Client: The target is Gamma-butyrobetaine hydroxylase-like N-terminal domain-containing protein: MNEKAAIPREVTRANEHDIKIIWGDNHESVFIARELRLRCQCAQCVEEMTGRKLLDPSTVPLDVKPDEIKLVGRYAIQIWWSDGHSSGIFPFVFLRKLDAEMKKLESQKFEI

The starting nanobody, numbered sequentially rather than by an antibody scheme, is: EVQLVESGGGLVQPGRSLTLSCAASGFTLILLDAGWYRQAPGKQRELVAAIGLEGTDYADSVKGRFTISRDNAKNSIYLQMNSLRPEDTALYYCARRVGDGDDEENNVWGQGTQVTVSS

This is the structural model for those sequences.
Amino acid sequence: MNEKAAIPREVTRANEHDIKIIWGDNHESVFIARELRLRCQCAQCVEEMTGRKLLDPSTVPLDVKPDEIKLVGRYAIQIWWSDGHSSGIFPFVFLRKLDAEMKKLESQKFEI
Amino acid sequence: EVQLVESGGGLVQPGRSLTLSCAASGFTLILLDAGWYRQAPGKQRELVAAIGLEGTDYADSVKGRFTISRDNAKNSIYLQMNSLRPEDTALYYCARRVGDGDDEENNVWGQGTQVTVSS
């Protein structure tokens, strides 16, 4: 495992909604805003003891976007969402793993 | 794509201090891996200071005198230069770095700001 793979060089907007991260191994991840919002792990969105998803997807607008993004320590970003939600913190390790999972799912769609 | 604009250069006397600023713009929200470079007349461009998530690094010639820092809220990177010497005279460039000492030709560079240290 490349230890630079979860160390970002830059966080940028890919477009009006989506977030791009350029990683230390120069890999690029693009996160679709709504998909990232739906994966928030804060206590309002996920029951911590059980992992049960508390967030109802129907309450998240199709056009949700990050209004503001700030670095948290050296390990994460916090996103203030256009739907008013801001308690979610996204560790870089989580984001790199999510990117890998999403790319794997995309490749499986083309196996048919 | 990031755009970088340097400022803060000028003419100063030896022993004085100067602060360089580098503002990142465009679609960049947080610039994390960056550095300051300098190029003196007739010399190759050299790394002065680098900053990333895991720390900072300095050229031996500036250790103890120069400090690189980052203000993520302003999407800006700074170089505090203390105890300036005539040999610090150069065009100073801010850069978004591609890697730790990797291919500098792939960095994103600013236009540069001139620092002149002369009595």
């Amino acid at each position: 495992m490349n230890e630079k793979a979860a160390i970002p060089r830059e966080v940028t907007r890919a477009n009006e909604h989506d977030i791009k991260i350029i990683w230390g191994d120069n890999h690029e991840s693009v996160f679709i805003a709504r998909e990232l919002r739906l994966r928030c792990q804060c206590a309002q969105c996920v029951e911590e003891m059980t992992g049960r998803k508390l967030l109802d997807p129907s309450t998240v607008p199709l056009d949700v976007k990050p209004d503001e993004i700030k670095l948290v320590g050296r390990y994460a970003i916090q996103i203030w969402w256009s739907d008013g939600h801001s308690s979610g913190i996204f560790p870089f390790v989580f984001l790199r793993k999510l990117d890998a999972e999403m790319k794997k799912l995309e490749s499986q769609k083309f196996e048919i | 794509e990031v755009q970088l604009v340097e400022s803060g250069g000028g003419l100063v006397q030896p022993g004085r201090s100067l602060t360089l600023s580098c503002a990142a713009s465009g679609f960049t929200l947080i610039l994390l891996d960056a550095g300051w470079y300098r190029q003196a007349p007739g010399k190759q461009r050299e790394l002065v200071a680098a900053i990333g998530l895991e720390g900072t690094d300095y050229a031996d010639s500036v250790k103890g005198r120069f400090t690189i820092s980052r203000d993520n809220a302003k999407n800006s990177i700074y170089l505090q230069m203390n105890s300036l010497r005539p040999e610090d005279t150069a065009l100073y460039y801010c850069a978004r770095r591609v890697g730790d000492g990797d291919d500098e030709e792939n960095n994103v560079w600013g236009q540069g700001t001139q620092v002149t240290v002369s009595s």

Consultant: Every structure and binding verdict here comes from a prediction of the interface, not a measurement.

Client: Does p.Ile30Ser + p.Val98Ser make the nanobody bind better?

Consultant: No, predicted binding is worse. Binder Ile30, in CDR1, rests against target Val11, Lys70 and Leu71, while binder Val98, in CDR3, has a backbone hydrogen bond to target Arg9. The variant has no reliable pose. Serine may offer too little nonpolar surface, but neither replacement is isolated.

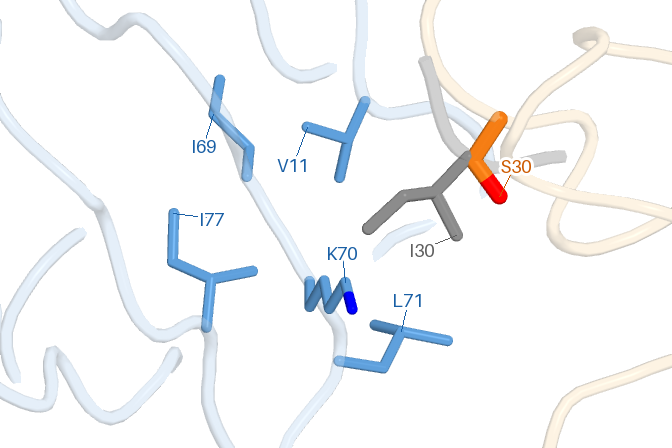
Close-up of p.Ile30Ser, with the old side chain gray, the new one orange, and target residues including Val11 and Leu71 blue. Throughout, dashed lines are the polar contacts of just the one model drawn; some don't hold up in repeat predictions, and the text doesn't count them.

Client: I only have budget for improvements. Does p.Ile30Leu + p.Leu32Phe qualify?

Consultant: It doesn't; predicted binding goes down. Both CDR1 positions pair backbone to backbone with a target strand, and binder Leu32 fits against target Pro8, Arg9 and Leu71. Phenylalanine might crowd that spot, though without a trustworthy pose I can't blame either replacement.

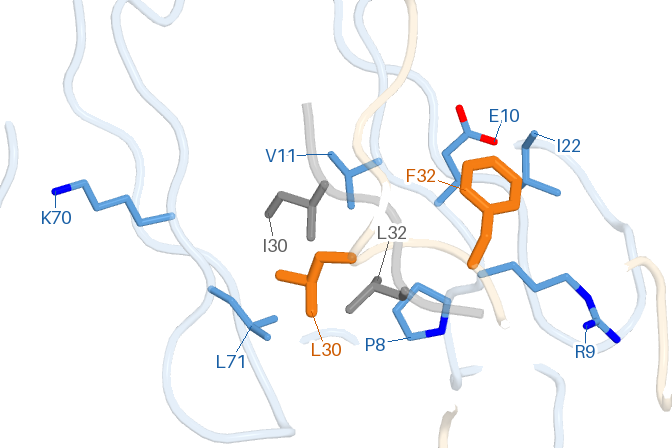
The p.Ile30Leu + p.Leu32Phe variant overlaid on the baseline pose, beside target Pro8, Arg9, Val11 and Leu71.

Client: Suppose someone swaps in p.Gly99Tyr. Is that an upgrade?

Consultant: No, a predicted downgrade. Binder Gly99 only grazes target Arg9, and with tyrosine the complex becomes uncertain. CDR3 may need glycine's flexibility or small size here.

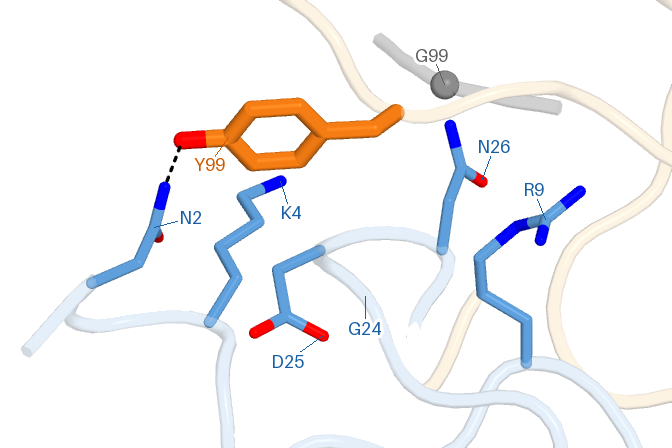
The p.Gly99Tyr replacement near target Lys4, Arg9 and Asn26.

Client: Does p.Ile30Leu + p.Arg97Ile strengthen binding?

Consultant: No, it is predicted to bind worse. Binder Ile30 sits against target Val11 and Leu71, whereas binder Arg97 hardly reaches target Arg9. No dependable pose emerges, and the old contacts don't reveal which replacement is responsible.

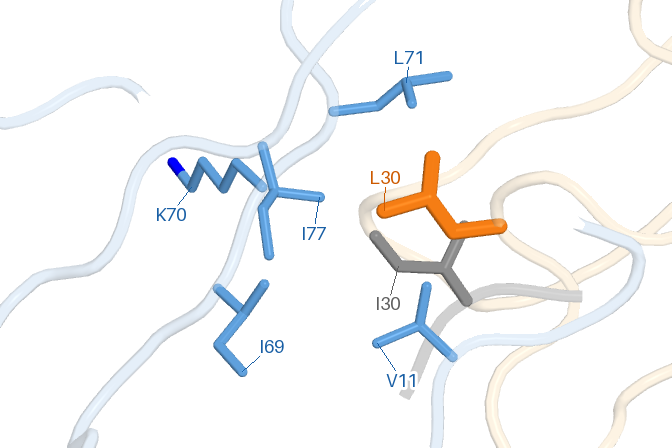
The p.Ile30Leu replacement overlaid on the baseline pose, with target Val11, Lys70 and Leu71.

Client: Does p.Leu53Glu + p.Asp100Ile earn a place in my budget?

Consultant: It doesn't; modelled binding falls. Binder Leu53, in CDR2, nestles among target Ile7, Pro8, Arg74 and Phe92, and binder Asp100 forms a salt bridge with target Lys4. Putting a charge in a mostly nonpolar patch or removing that bridge could each explain why no convincing pose remains.

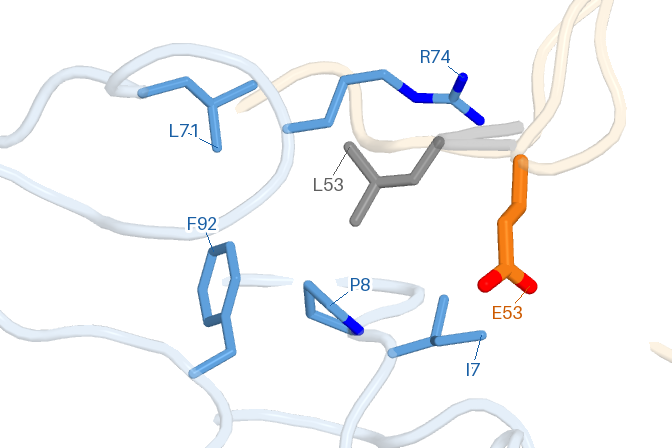
The p.Leu53Glu replacement among target Ile7, Pro8, Arg74 and Phe92.

Client: Would p.Leu53Lys + p.Val98Trp be an upgrade?

Consultant: No, a computed downgrade, with no clear placement. Lysine brings positive charge to where binder Leu53 meets target Phe92 and Arg74, and tryptophan adds bulk where the binder's backbone bonds to target Arg9. Either could be unwelcome.

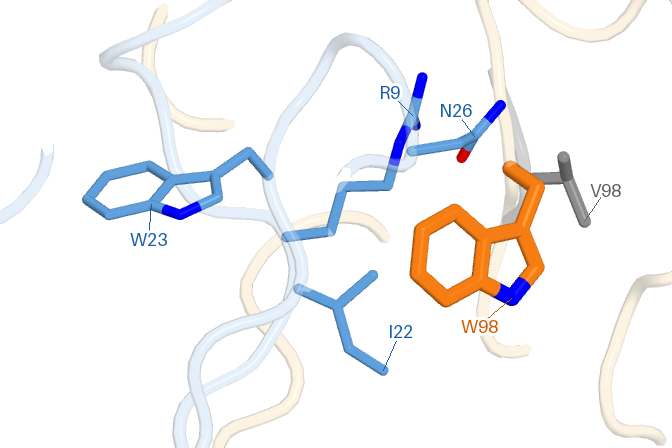
The p.Val98Trp replacement overlaid on the baseline pose, near target Arg9, Ile22 and Asn26.

Client: Quick question: does p.Leu29Tyr improve binding?

Consultant: No, predicted binding stays about the same. Binder Leu29 lies against target Val11, Thr12, Arg13 and Ile69. Tyrosine keeps those contacts, reaches target Pro66, and hydrogen-bonds to that residue's backbone and to target Arg13. Meanwhile binder Val98 loses its bond to target Arg9, perhaps offsetting the gains. The baseline keeps leucine.

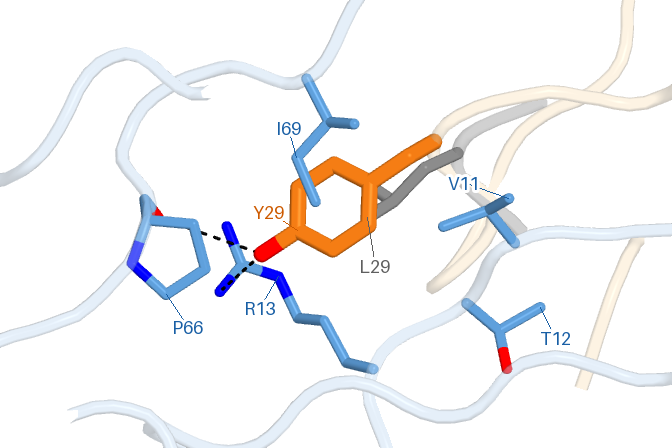
The p.Leu29Tyr replacement with target Val11, Arg13, Pro66 and Ile69.

Client: Does p.Asp33Tyr + p.Leu53Asp qualify for funding?

Consultant: It doesn't; expected binding drops, and the pose is unresolved. Binder Asp33 makes a salt bridge with target Arg9 that tyrosine cannot form. Aspartate at binder position 53 also removes leucine's nonpolar surface from target Ile7 and Phe92. Both are plausible costs.

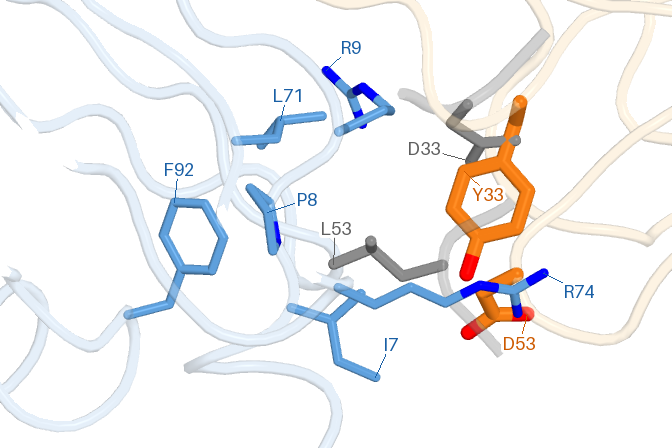
The p.Asp33Tyr + p.Leu53Asp variant beside target Ile7, Arg9, Arg74 and Phe92.

Client: Suppose p.Val98Tyr goes in alone. An upgrade?

Consultant: No, a predicted downgrade. Binder Val98 bonds to target Arg9 through its backbone, which tyrosine could do in principle, yet no reliable complex results. The larger side chain may disturb how the loop sits.

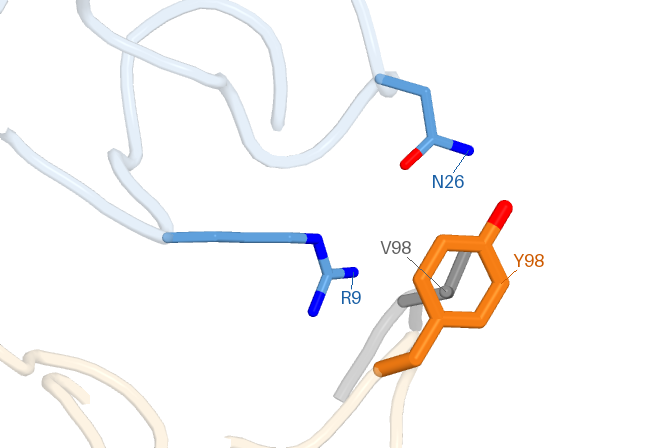
The p.Val98Tyr replacement near target Arg9 and Asn26.

Client: Does p.Ile30Trp make it bind better?

Consultant: No, modelled binding is worse, with no credible pose. Binder Ile30 fits against target Val11, Lys70 and Leu71 while pairing with the Val11 backbone. Tryptophan is also hydrophobic, but probably too large to preserve that arrangement.

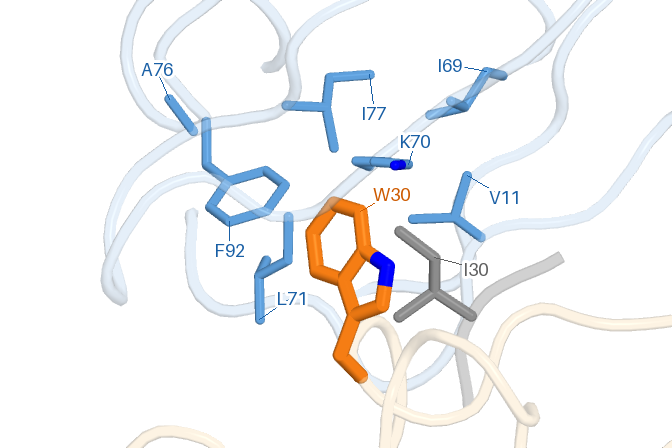
The p.Ile30Trp replacement overlaid on the baseline pose, among target Val11, Leu71 and Ile77.

Client: Is p.Glu54Val + p.Val98Trp worth paying for?

Consultant: It isn't; predicted binding goes down. Binder Glu54 leans on target Ile7, binder Val98 bonds to target Arg9, and the variant can't be placed with confidence. Bulk at position 98 is a suspect, given p.Val98Tyr, but p.Glu54Val may contribute.

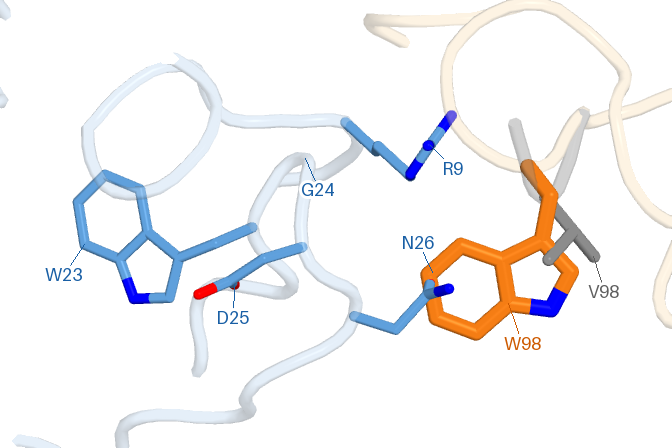
The p.Val98Trp replacement overlaid on the baseline pose, beside target Arg9, Trp23 and Asn26.

Client: Would swapping in p.Glu54Phe + p.Arg96Lys be a step up?

Consultant: No, a predicted step down, leaving the pose uncertain. Binder Arg96 forms a salt bridge with target Glu10, and lysine keeps the charge but changes reach and geometry. That could matter, as could an aromatic ring where binder Glu54 meets target Ile7.

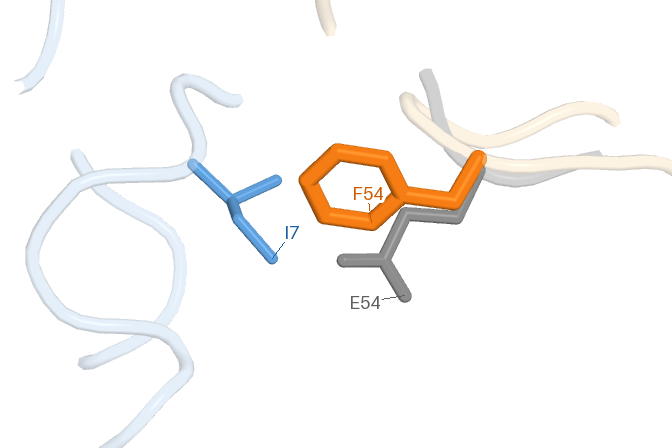
The p.Glu54Phe replacement overlaid on the baseline pose, next to target Ile7.

Client: Does p.Arg97Thr help binding?

Consultant: No, it is expected to bind worse. Binder Arg97 only brushes target Arg9, yet threonine leaves no dependable pose. The contacts don't explain this result.

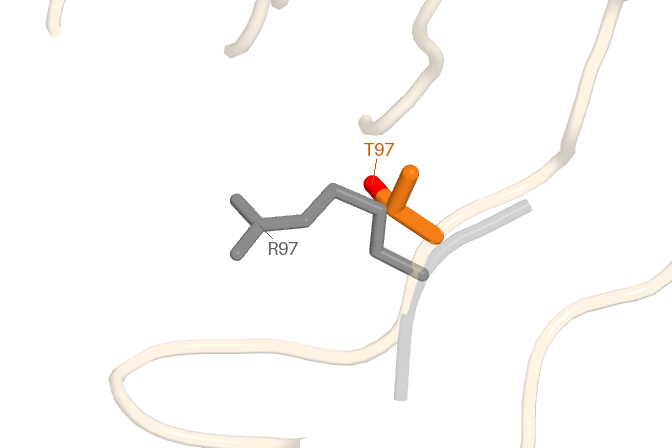
The p.Arg97Thr replacement, with no target residue close enough to draw.

Client: Does p.Arg97Asn make the budget?

Consultant: It doesn't; predicted binding is flat. Asparagine, like arginine, scarcely meets target Arg9. Elsewhere, binder Arg96 settles against target Glu10 and binder Asp100 gains a salt bridge with target Arg9, while binder Thr28 lets go of Glu10 and binder Phe27 loses its bond to target Thr12. These shifts may cancel. The starting design remains the baseline.

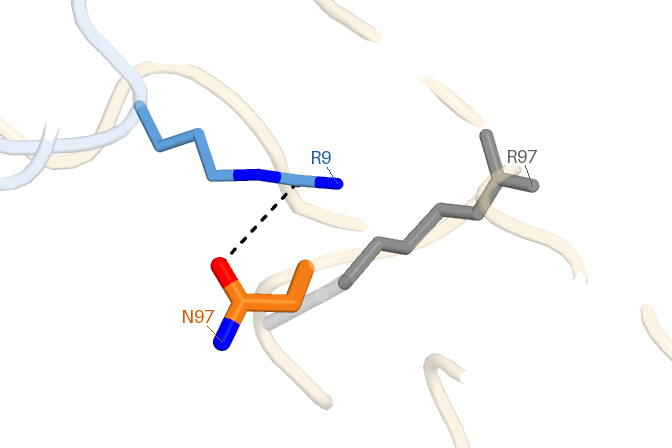
The p.Arg97Asn replacement near target Arg9.

Client: Suppose someone makes p.Thr28His. Is that an upgrade?

Consultant: No, a modelled downgrade. Binder Thr28 touches and hydrogen-bonds to target Glu10. Histidine's larger ring may not reproduce that close fit, though its pose is too uncertain to tell.

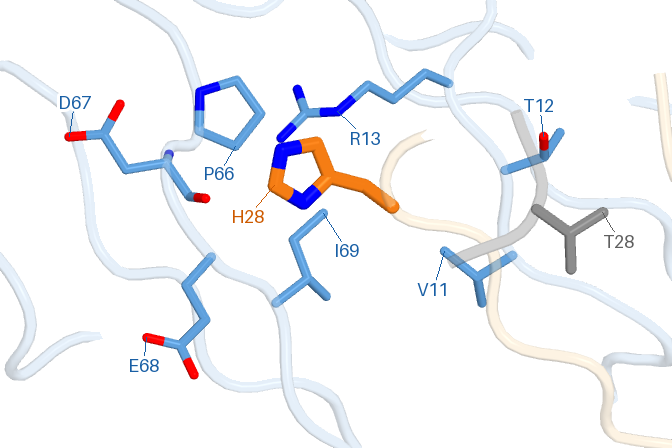
The p.Thr28His replacement overlaid on the baseline pose, near target Val11, Thr12 and Arg13.

Client: Does p.Leu32Asn + p.Val98Tyr make the nanobody bind the target better?

Consultant: No, it is predicted to bind worse, with no reliable pose. Asparagine puts a polar group where binder Leu32 meets target Pro8 and Leu71, but p.Val98Tyr is unfavorable alone, so asparagine's share is unknown.

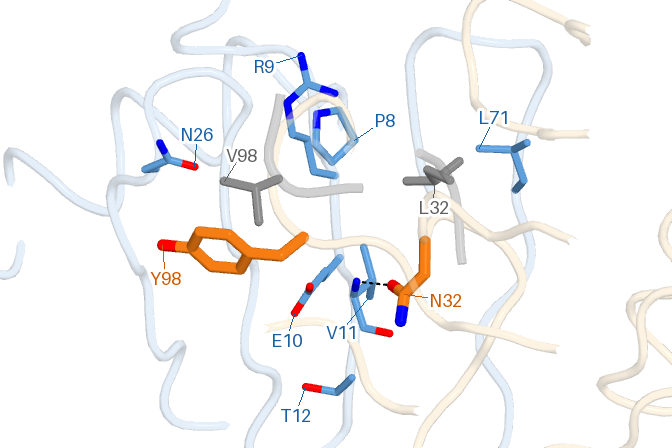
The p.Leu32Asn + p.Val98Tyr variant with target Pro8, Arg9, Asn26 and Leu71.

Client: Does p.Leu29Glu + p.Gly52Asp qualify for my budget?

Consultant: It qualifies; predicted binding goes up. Binder Glu29 keeps the backbone bond to target Val11 and contact with Ile69, trading packing against target Val11 and Thr12 for a salt bridge with Arg13. Binder position 52, in CDR2, has no consistent target contact before or after. The charge pairing is a plausible cause, but an indirect effect of Asp52 can't be excluded. Both replacements enter the baseline.

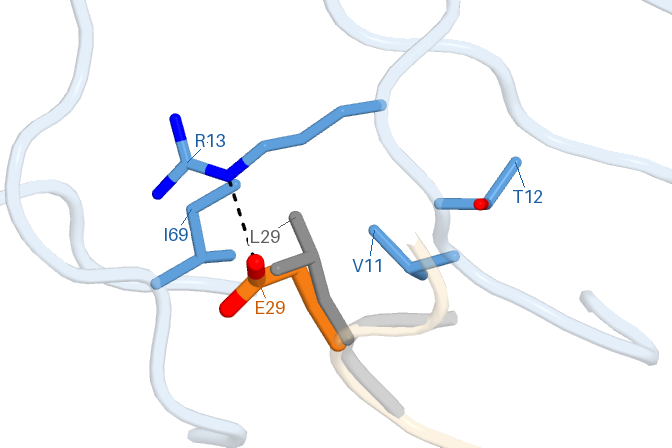
The p.Leu29Glu replacement beside target Val11, Thr12, Arg13 and Ile69.

Client: Suppose someone swaps in p.Phe27Met + p.Glu29Tyr. Is that an upgrade?

Consultant: Yes, a predicted upgrade. Binder Met27 keeps the backbone bonds to target Thr12 and Arg13 and also touches target Asn15. Binder Tyr29 gives up the salt bridge but adds packing against target Val11, Thr12 and Pro66, with hydrogen bonds to Arg13 and the Pro66 backbone. Broader coverage may help, though p.Leu29Tyr alone is neutral in the starting design, and neither replacement gets sole credit. Both carry forward.

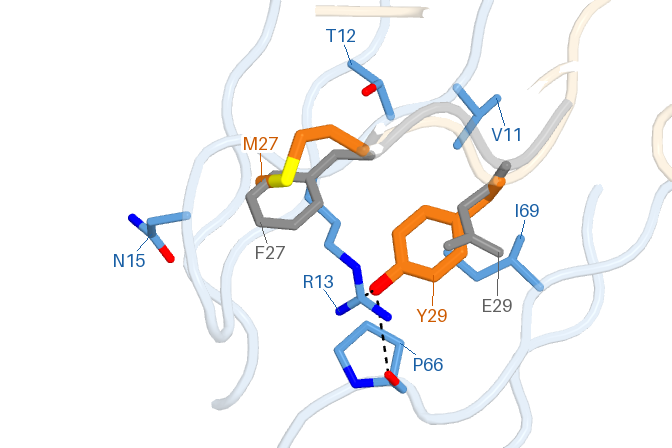
The p.Phe27Met + p.Glu29Tyr variant with target Arg13, Asn15, Pro66 and Ile69.

Client: Does p.Ile30Leu by itself improve binding?

Consultant: Yes, predicted binding rises by a large margin, and the replacement is kept. Binder Leu30 retains the backbone bond to target Val11 and packing against Val11 and Leu71, while shedding isoleucine's contacts with target Ile69 and Lys70. Its different branching may fit more comfortably, but the contacts alone don't explain the gain. The earlier losing variants with Leu30 have additional replacements and a different baseline.

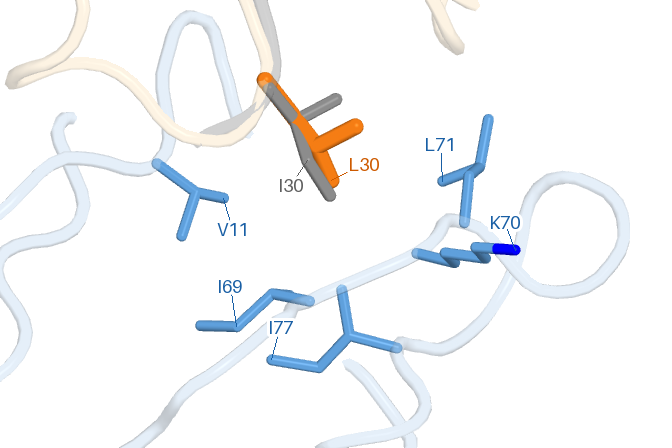
The p.Ile30Leu replacement among target Val11, Ile69, Lys70 and Leu71.

Client: Which design comes out best overall?

Consultant: The one carrying p.Phe27Met + p.Leu29Tyr + p.Ile30Leu + p.Gly52Asp, with a confidently modelled interface and far better predicted binding than the start: EVQLVESGGGLVQPGRSLTLSCAASGMTYLLLDAGWYRQAPGKQRELVAAIDLEGTDYADSVKGRFTISRDNAKNSIYLQMNSLRPEDTALYYCARRVGDGDDEENNVWGQGTQVTVSS

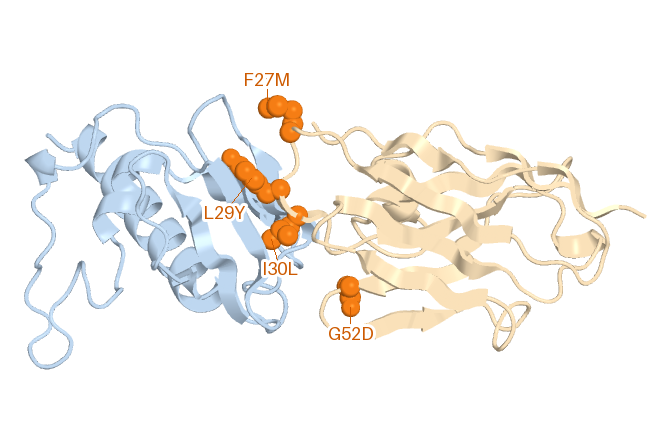
The final complex, with the target pale blue, the binder pale orange, and side chains differing from the start as orange spheres.

Client: What does this target want from a binder?

Consultant: The predictions favor a CDR1 whose backbone pairs with the target strand from Arg9 to Arg13. On the binder, they favor Met27 together with Tyr29, a small hydrogen-bonding Thr28, and medium aliphatic side chains at positions 30, 32 and 53, especially Leu30. Complementary charges accompany these: binder Asp33 with target Arg9, and binder Arg96 with target Glu10.

They disfavor large rings at binder positions 28, 30, 98 and 99, and threonine at 97. Charge at binder position 53 also looks best avoided, although that evidence comes only from combined replacements.